# Mutating a nanobody against a putative DNA-binding protein

A glutamate in a loop of the target, hydrogen-bonded to the backbone of a nanobody's CDR2, was the landmark of this site. Beside it lay strands and helices whose hydrophobic side chains met CDR3. The target was a putative DNA-binding domain-containing protein from Bacteroidota, possibly a single domain of it.

Target sequence: MLLSQTDTFALQQDLGLYCRTGLEAPKTSNQENTPEYRRIVFSIVKDTLKTAFPIARKFVGKKKWKKLVHHFFANHKCKTPQVWKLPSELCDFYRENPFPFKKQFPFLLELLQFEWLEIEVFMMEDADIPRFVPESTSKQKILVGNPEIKILGLQYPIHTKKTKDITEADIGEYFVTIHRNNIDKQVYFNDLSYPFIEMLIQLNEENITLKELEKVYSKYENDKTIAKKITAEFVAFAIENNLILGYK

Starting nanobody: DVQLVESGGGLVQAGGSLRLSCAASGFTFSDYLMYWGRQAPGKGREWVSGIGPRGGFGAYASSVKGRFTISRDNAKNTLYLQMNNLKPEDTALYYCARPNTIIFTVKVSELDHWGQGTQVTVSS

Predicted starting complex, target first:
């Protein structure tokens, strides 16, 4: 029955207006049934956030999640004209506002931001990719970093552990790369120690040779032969995992 | 209210050193990544350095790498920037900032709170 598709299209337009104007009910639709439209728009917001945050929703439980989403809907004026960015506004709202259960869920903000970032990386516009070749040559020795990687800093190992298994004993510093692979368009994560994160930061700012990357690692390793070996192994790993695109 | 108050700027000769401080209040400082940024006269803001919530490691812009050291004291709610071997091009208003994201190296324009800044002037 196609009537539900027509109703869905109208509701999507009402959500878009809510996001652009921040009004509780769309007055530009000339509707006298504001409580009915508010209920329908809330249902769309609820479903949008449920789709965006499946892990966070499971972590807090359905009842508390519904309270959070209802509080968000009642008190937040949507700022983005792009509906798919609404989940980022929940992240900001949760950060900036008190909630009764915040202390019960010490890593929920980090988890919300992590789940949103996966969506953002998936949806982002492609960067301009420089030309590269997969293998080093005598004239093509400069490593080309992937300009689409982002480097994350986490206190909790939300990228490697199930939320139910994370405890205060796990609090630390975790460095994770996230990117969209330029071939299959899927989002990937890599857990890396800081020396390799430093290499990727330098590559993101300027493309450099393998020998210059070895100098980055030599700050952490006195044996130059070991530093050379470890750097070469990391570059091979990084090319395989699309953190480094190749050479130029 | 979130407040970030920078101090420790001043006039210094090229090759000299300064230590900047940023006193933080109004939030749980140890839960946040923290950044230093700067704005030279007539230029846009640029990211200088970032540090994780526990202070184990810092990240640096290539222009300051090896010369600047970011650190934090979570017991004092204070962020630091040790600046060594200063150059005239380091002349800028320096800000500490709190990002609204888990991205470790972000554009300064994506930060939600920053201080008023402390002036650093490096003379030749």
């Amino acid at each position: 029955m196609l009537l539900s598709q027509t109703d869905t299209f109208a509701l999507q337009q009402d959500l878009g207006l809510y996001c652009r104007t921040g009004l509780e009910a769309p007055k530009t639709s000339n509707q006298e049934n504001t409580p009915e439209y508010r209920r329908i728009v809330f249902s769309i917001v609820k479903d949008t956030l449920k789709t965006a945050f499946p892990i966070a929703r499971k972590f807090v439980g359905k009842k508390k999640w519904k309270k959070l989403v209802h509080h968000f809907f009642a008190n937040h004026k949507c700022k983005t004209p792009q509906v798919w960015k609404l989940p980022s506004e929940l992240c900001d709202f949760y950060r900036e506002n008190p909630f009764p259960f915040k202390k019960q869920f010490p890593f929920l903000l980090e988890l919300l931001q992590f789940e949103w970032l996966e969506i953002e990386v998936f949806m982002m516009e492609d960067a301009d990719i420089p030309r590269f070749v997969p293998e080093s040559t005598s004239k093509q020795k400069i490593l080309v970093g992937n300009p689409e990687i982002k480097i994350l800093g986490l206190q909790y190992p939300i990228h490697t552990k199930k939320t139910k298994d994370i405890t205060e004993a796990d609090i630390g510093e975790y460095f994770v790369t996230i990117h969209r692979n330029n071939i299959d368009k899927q989002v990937y994560f890599n857990d890396l120690s800081y020396p390799f994160i430093e290499m990727l930061i330098q590559l993101n700012e300027e493309n450099i040779t393998l020998k210059e990357l070895e100098k980055v690692y030599s700050k952490y390793e006195n044996d130059k032969t070991i530093a050379k070996k470890i750097t070469a192994e990391f570059v091979a790993f990084a090319i395989e995992n699309n953190l480094i695109l190749g050479y130029k | 209210d979130v407040q970030l108050v920078e101090s420790g700027g001043g006039l210094v000769q090229a090759g000299g050193s300064l230590r900047l401080s940023c006193a933080a209040s109004g939030f749980t400082f140890s839960d946040y990544l923290m950044y230093w940024g700067r704005q030279a006269p007539g230029k846009g803001r640029e990211w200088v350095s970032g540090i994780g919530p526990r202070g184990g490691f810092g990240a640096y812009a290539s222009s300051v790498k090896g010369r600047f050291t970011i650190s934090r004291d979570n017991a004092k709610n204070t962020l630091y920037l040790q600046m060594n071997n200063l150059k005239p091009e380091d002349t800028a208003l320096y800000y500490c900032a709190r990002p609204n994201t888990i991205i470790f190296t972000v554009k300064v324009s994506e930060l939600d709170h920053w201080g008023q800044g402390t002036q650093v002037t490096v003379s030749s």

All structures and outcomes here were predicted by computer, and none was measured. Residues are numbered sequentially along each chain, not by an antibody scheme. Each mutant was made from and compared with the current lead, initially the starting nanobody.

## F104Y

The binder's Phe104, in CDR3, paired its backbone with target Ile151 and rested against that residue and Phe175. With tyrosine there, the design ranked lower.

Tyr104 kept those contacts and added target Gly153 and Ile201, while binder Gly55 lost its hydrogen bond to target Glu173. The hydroxyl may have been costly to bury in such nonpolar surroundings.

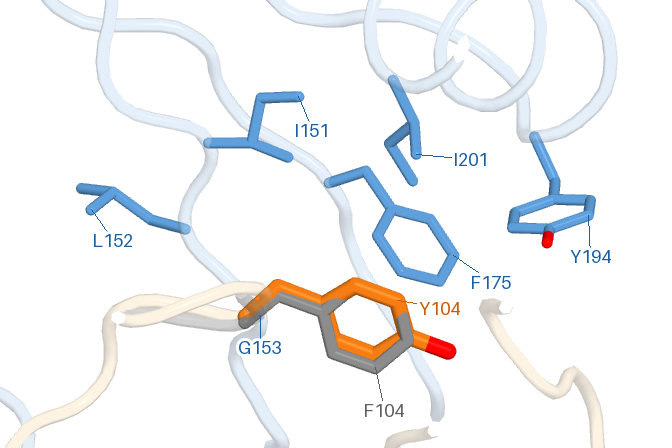
F104Y near target Ile151, Phe175 and Ile201, with the old side chain gray, the new one orange and target residues blue. Each close-up shows one of several predicted models, with close polar atoms joined by dashes; only those that persist from model to model count as bonds in the text.

## F57M

Methionine replaced the CDR2 residue Phe57, which lay against target Phe175 and Tyr194. The mutation was predicted to be neutral and was not kept.

Met57 retained only the Tyr194 contact, suggesting that a flexible nonpolar chain could stand in for the ring.

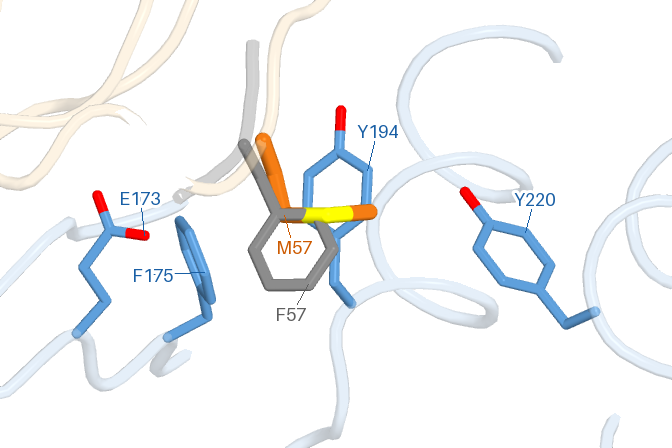
F57M beside target Glu173, Phe175 and Tyr194.

## G55H

Gly55 in CDR2, whose backbone hydrogen-bonded to target Glu173, became histidine. Computed binding went down sharply.

His55 preserved the bond and leaned on Glu173, as binder Pro53 now did, but binder Arg54 lost its backbone bond to that glutamate. The turn may have needed glycine's conformational freedom.

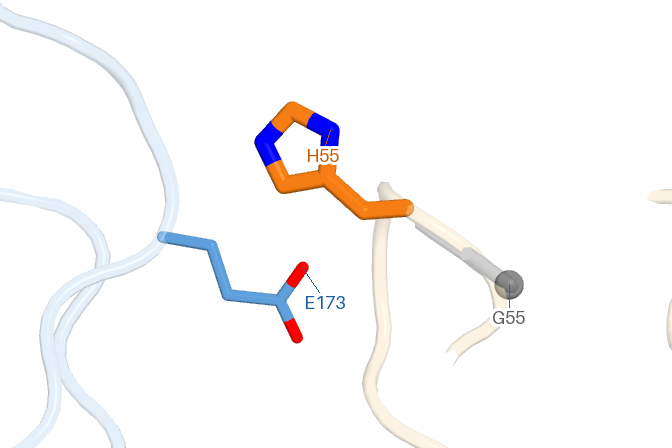
G55H beside target Glu173, with the old binder laid onto the new pose.

## I102F

Ile102 in CDR3 sat among target Gln113, Phe114 and Leu154 and shared a backbone hydrogen bond with Gly153. The phenylalanine mutant ranked far worse.

No reliable bound arrangement emerged. A rigid ring was probably too bulky for this space between helix and strand.

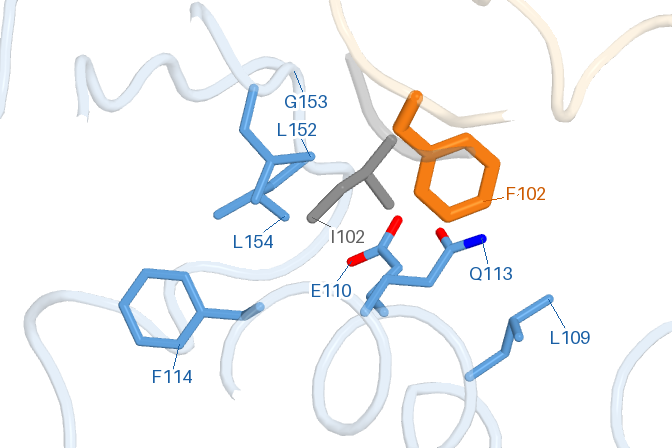
I102F among target Gln113, Phe114, Gly153 and Leu154.

## F57R

Arginine took the place of binder Phe57, the neighbour of target Phe175 and Tyr194. Predicted affinity fell steeply.

The nanobody could not be placed with confidence. Since methionine had been tolerated, the likely problem was a charge on a hydrophobic patch, more than loss of the ring.

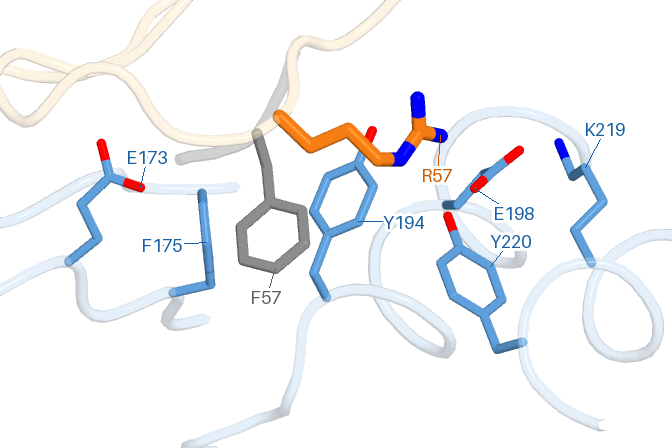
F57R laid onto the earlier design's pose, near target Phe175, Tyr194 and Glu198.

## T105L

Thr105 in CDR3 touched Ile201 on a target helix. Changing it to leucine was predicted to be deleterious.

Leu105 reached target Asn204 as well as Ile201. Binder Phe57 and Ile102 also gained contacts, with target Glu173 and Glu110 respectively. These gains did not explain the decline.

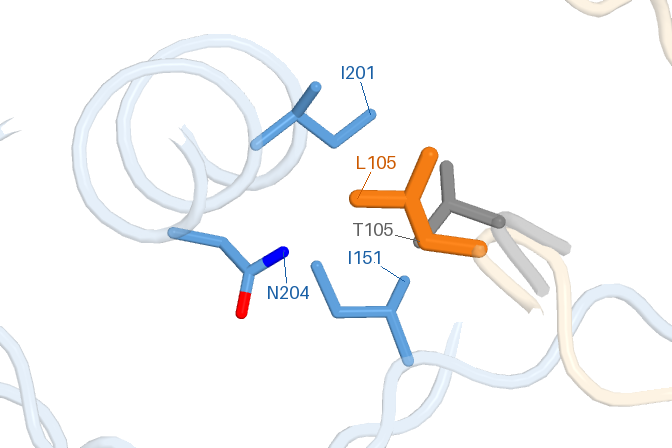
T105L beside target Ile151, Ile201 and Asn204.

## G52R

Gly52 in CDR2, which only grazed target Glu173, was changed to arginine. This mutant ranked far below the current lead.

Its position on the target was uncertain. Although arginine can pair with glutamate, there may have been no room for so long a side chain.

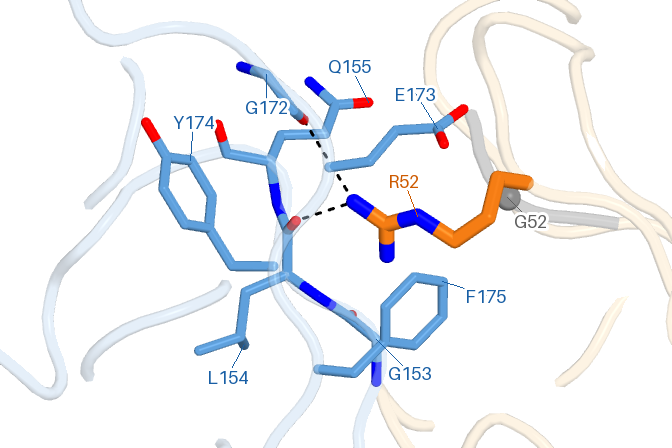
G52R near target Gln155, Glu173 and Phe175.

## A59D

Aspartate replaced Ala59, a CDR2 residue in marginal contact with target Tyr194 and Ile201. A large drop in computed binding followed.

The prediction gave no dependable complex. A carboxylate here would plausibly lose water beside target Ile201 and be repelled by target Glu198.

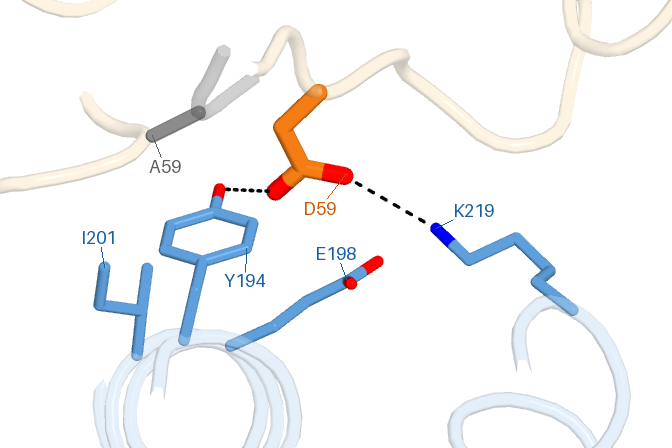
A59D near target Tyr194, Glu198 and Ile201.

## I102N

Binder Ile102, nestled against target Gln113, Phe114 and Leu154, became asparagine. The mutation was predicted to be strongly deleterious.

No binding mode could be trusted. Asparagine is close to isoleucine in size but polar, so the pocket appeared to need hydrophobic character as well as fit.

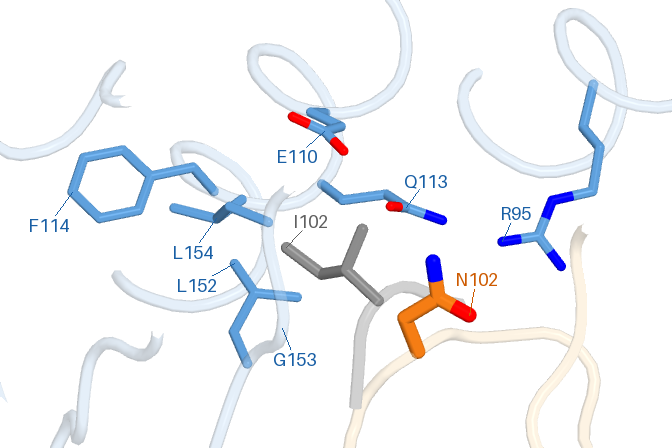
I102N among target Gln113, Phe114, Leu152 and Leu154.

## I103N

The adjacent CDR3 residue, Ile103, lay against target Leu117. With asparagine in its place, the design ranked much lower.

The complex was too uncertain to show new contacts. An amide was presumably a poor cover for the leucine's nonpolar surface. The starting nanobody remained the current lead.

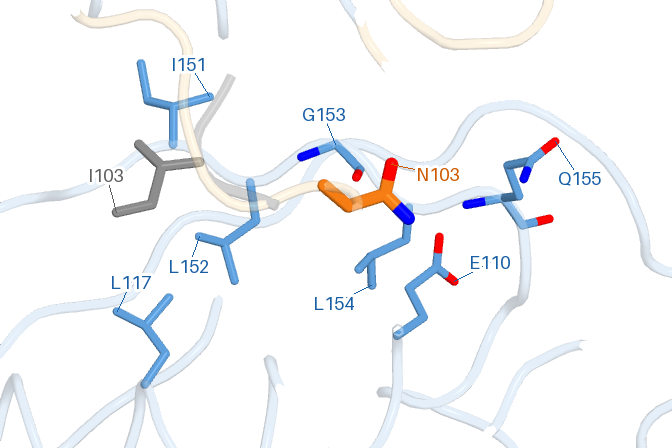
I103N laid onto the earlier design's pose, near target Leu117, Ile151 and Leu152.

## G56L

Gly56 in CDR2, hydrogen-bonded through its backbone to target Glu173, became leucine. Predicted affinity rose sharply, and this mutant became the current lead.

Leu56 kept the bond and settled against target Glu173 and Tyr194. Binder Phe57 gained a backbone bond to Glu173, and binder Asp31 a hydrogen bond to target Gln155. The binder's Pro53 replaced Arg54 in packing against Glu173, and its Gly58 lost a backbone bond to Tyr194. Leucine probably filled vacant space between the target's loop and helix.

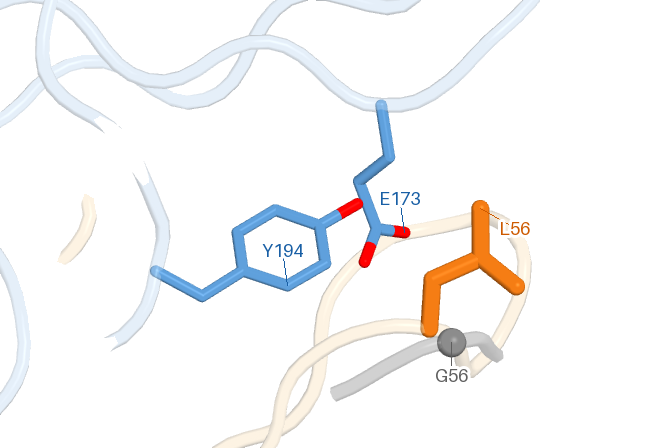
G56L beside target Glu173 and Tyr194.

## I102F

In the current lead, binder Ile102 contacted target Gln113, Phe114, Leu117, Leu152 and Leu154 and still paired with Gly153. Phenylalanine was introduced again, now alongside G56L, and the mutant ranked far worse.

Once more, no convincing complex formed. The change in CDR2 apparently did nothing to make room for a ring here.

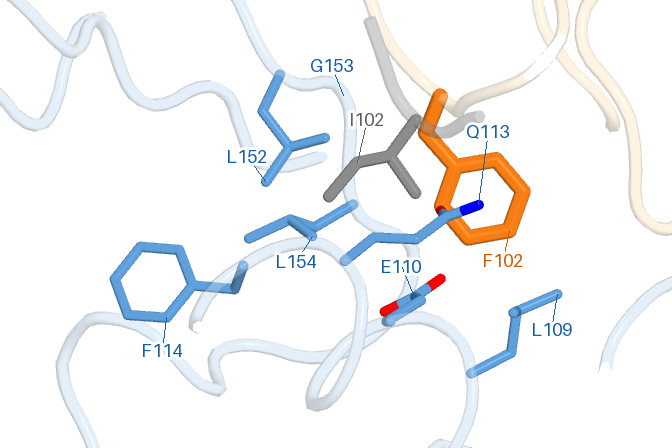
I102F among target Gln113, Phe114, Leu152 and Leu154.

## F57E

Binder Phe57 now touched target Phe175, Tyr194, Ile197, Glu198 and Ile201, with its backbone bonded to Glu173. On mutation to glutamate, computed binding went down steeply.

The mutant had no well-defined placement. Both charges had now fared badly where methionine had not, consistent with a need for a nonpolar side chain.

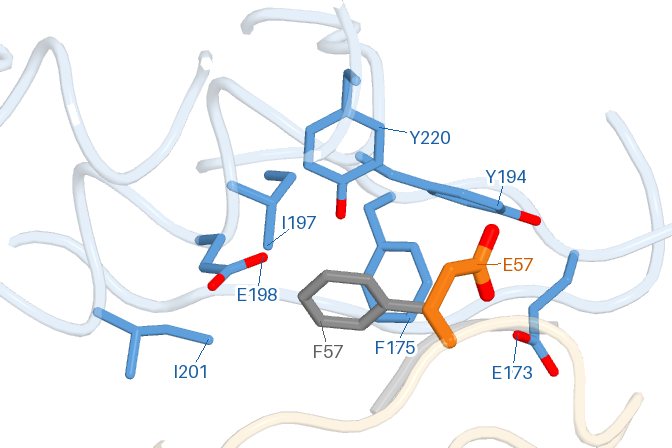
F57E laid onto the earlier design's pose, near target Phe175, Tyr194, Ile197 and Glu198.

## N100D

Asn100 in CDR3 rested against target Arg95 and made backbone hydrogen bonds to it and to Gln113. The aspartate mutant ranked higher and became the current lead, carrying G56L/N100D.

Asp100 kept those contacts and added a salt bridge to Arg95, which probably outweighed repulsion from nearby target Glu96. Elsewhere, binder Ile102 gained a backbone bond to target Gln113, binder Arg54 regained its packing against target Glu173, and binder Ser62 shifted a hydrogen bond from target Glu205 to Glu206.

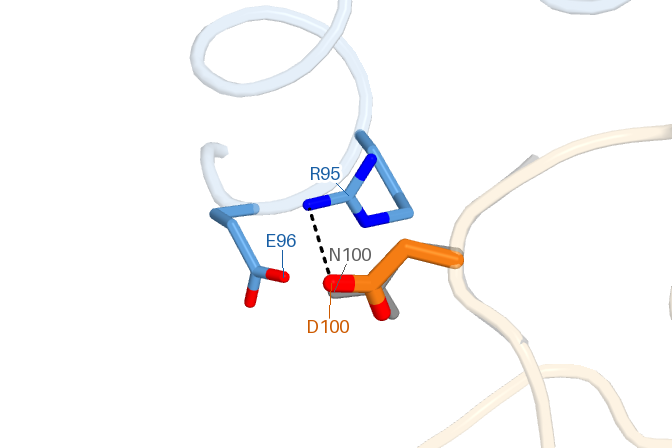
N100D beside target Arg95 and Glu96.

## I102Y

Tyrosine replaced binder Ile102, which lay among target Gln113, Phe114, Leu117 and Leu152, with backbone bonds to Gln113 and Gly153. Predicted affinity fell a long way, and the mutation was discarded.

The bound geometry was unresolved. As with phenylalanine, the ring likely overfilled the pocket.

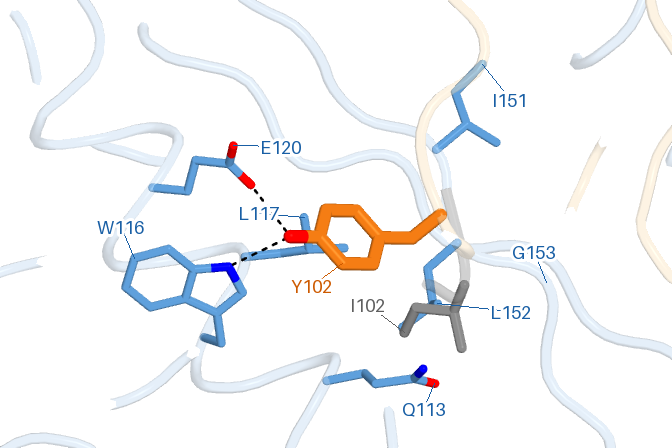
I102Y near target Gln113, Trp116, Leu117 and Leu152.

## The resulting design

The best design was G56L/N100D, which ranked far above the starting nanobody and had a confidently predicted interface.

Final sequence: DVQLVESGGGLVQAGGSLRLSCAASGFTFSDYLMYWGRQAPGKGREWVSGIGPRGLFGAYASSVKGRFTISRDNAKNTLYLQMNNLKPEDTALYYCARPDTIIFTVKVSELDHWGQGTQVTVSS

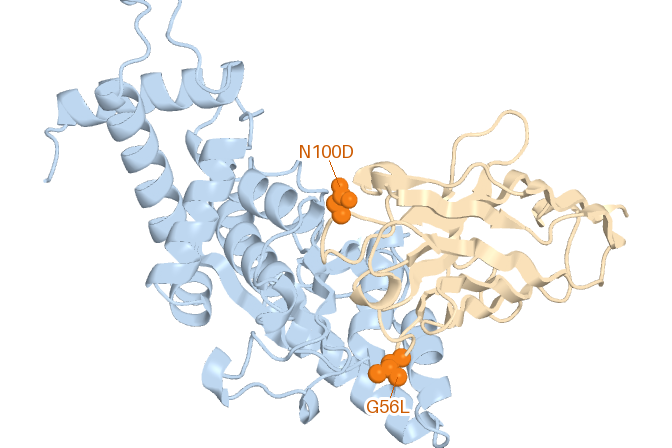
The whole final complex, with the target pale blue, the binder pale orange and the G56L/N100D side chains as orange spheres.

## What the target wants from a binder

The predictions favored a hydrophobic CDR3 segment, Ile102, Ile103 and Phe104, with backbone pairing to the target strand at Ile151 and Gly153. Binder position 102 preferred a branched aliphatic side chain to an aromatic or polar one. At binder position 100, aspartate supplied a charged partner for target Arg95 with little change in shape.

In CDR2, they favored a backbone hydrogen-bonded to target Glu173, with leucine at position 56 covering target Tyr194, the mutation that gave the largest gain. Binder position 57 suited a sizeable nonpolar residue, either phenylalanine or methionine.

The binder changes they disfavored were charge at 57, aspartate at 59, asparagine at 102 or 103, rings at 102, and bulky replacements for Gly52 or Gly55. Tyrosine at 104 and leucine at 105 cost less, but both ranked lower despite touching more of the target.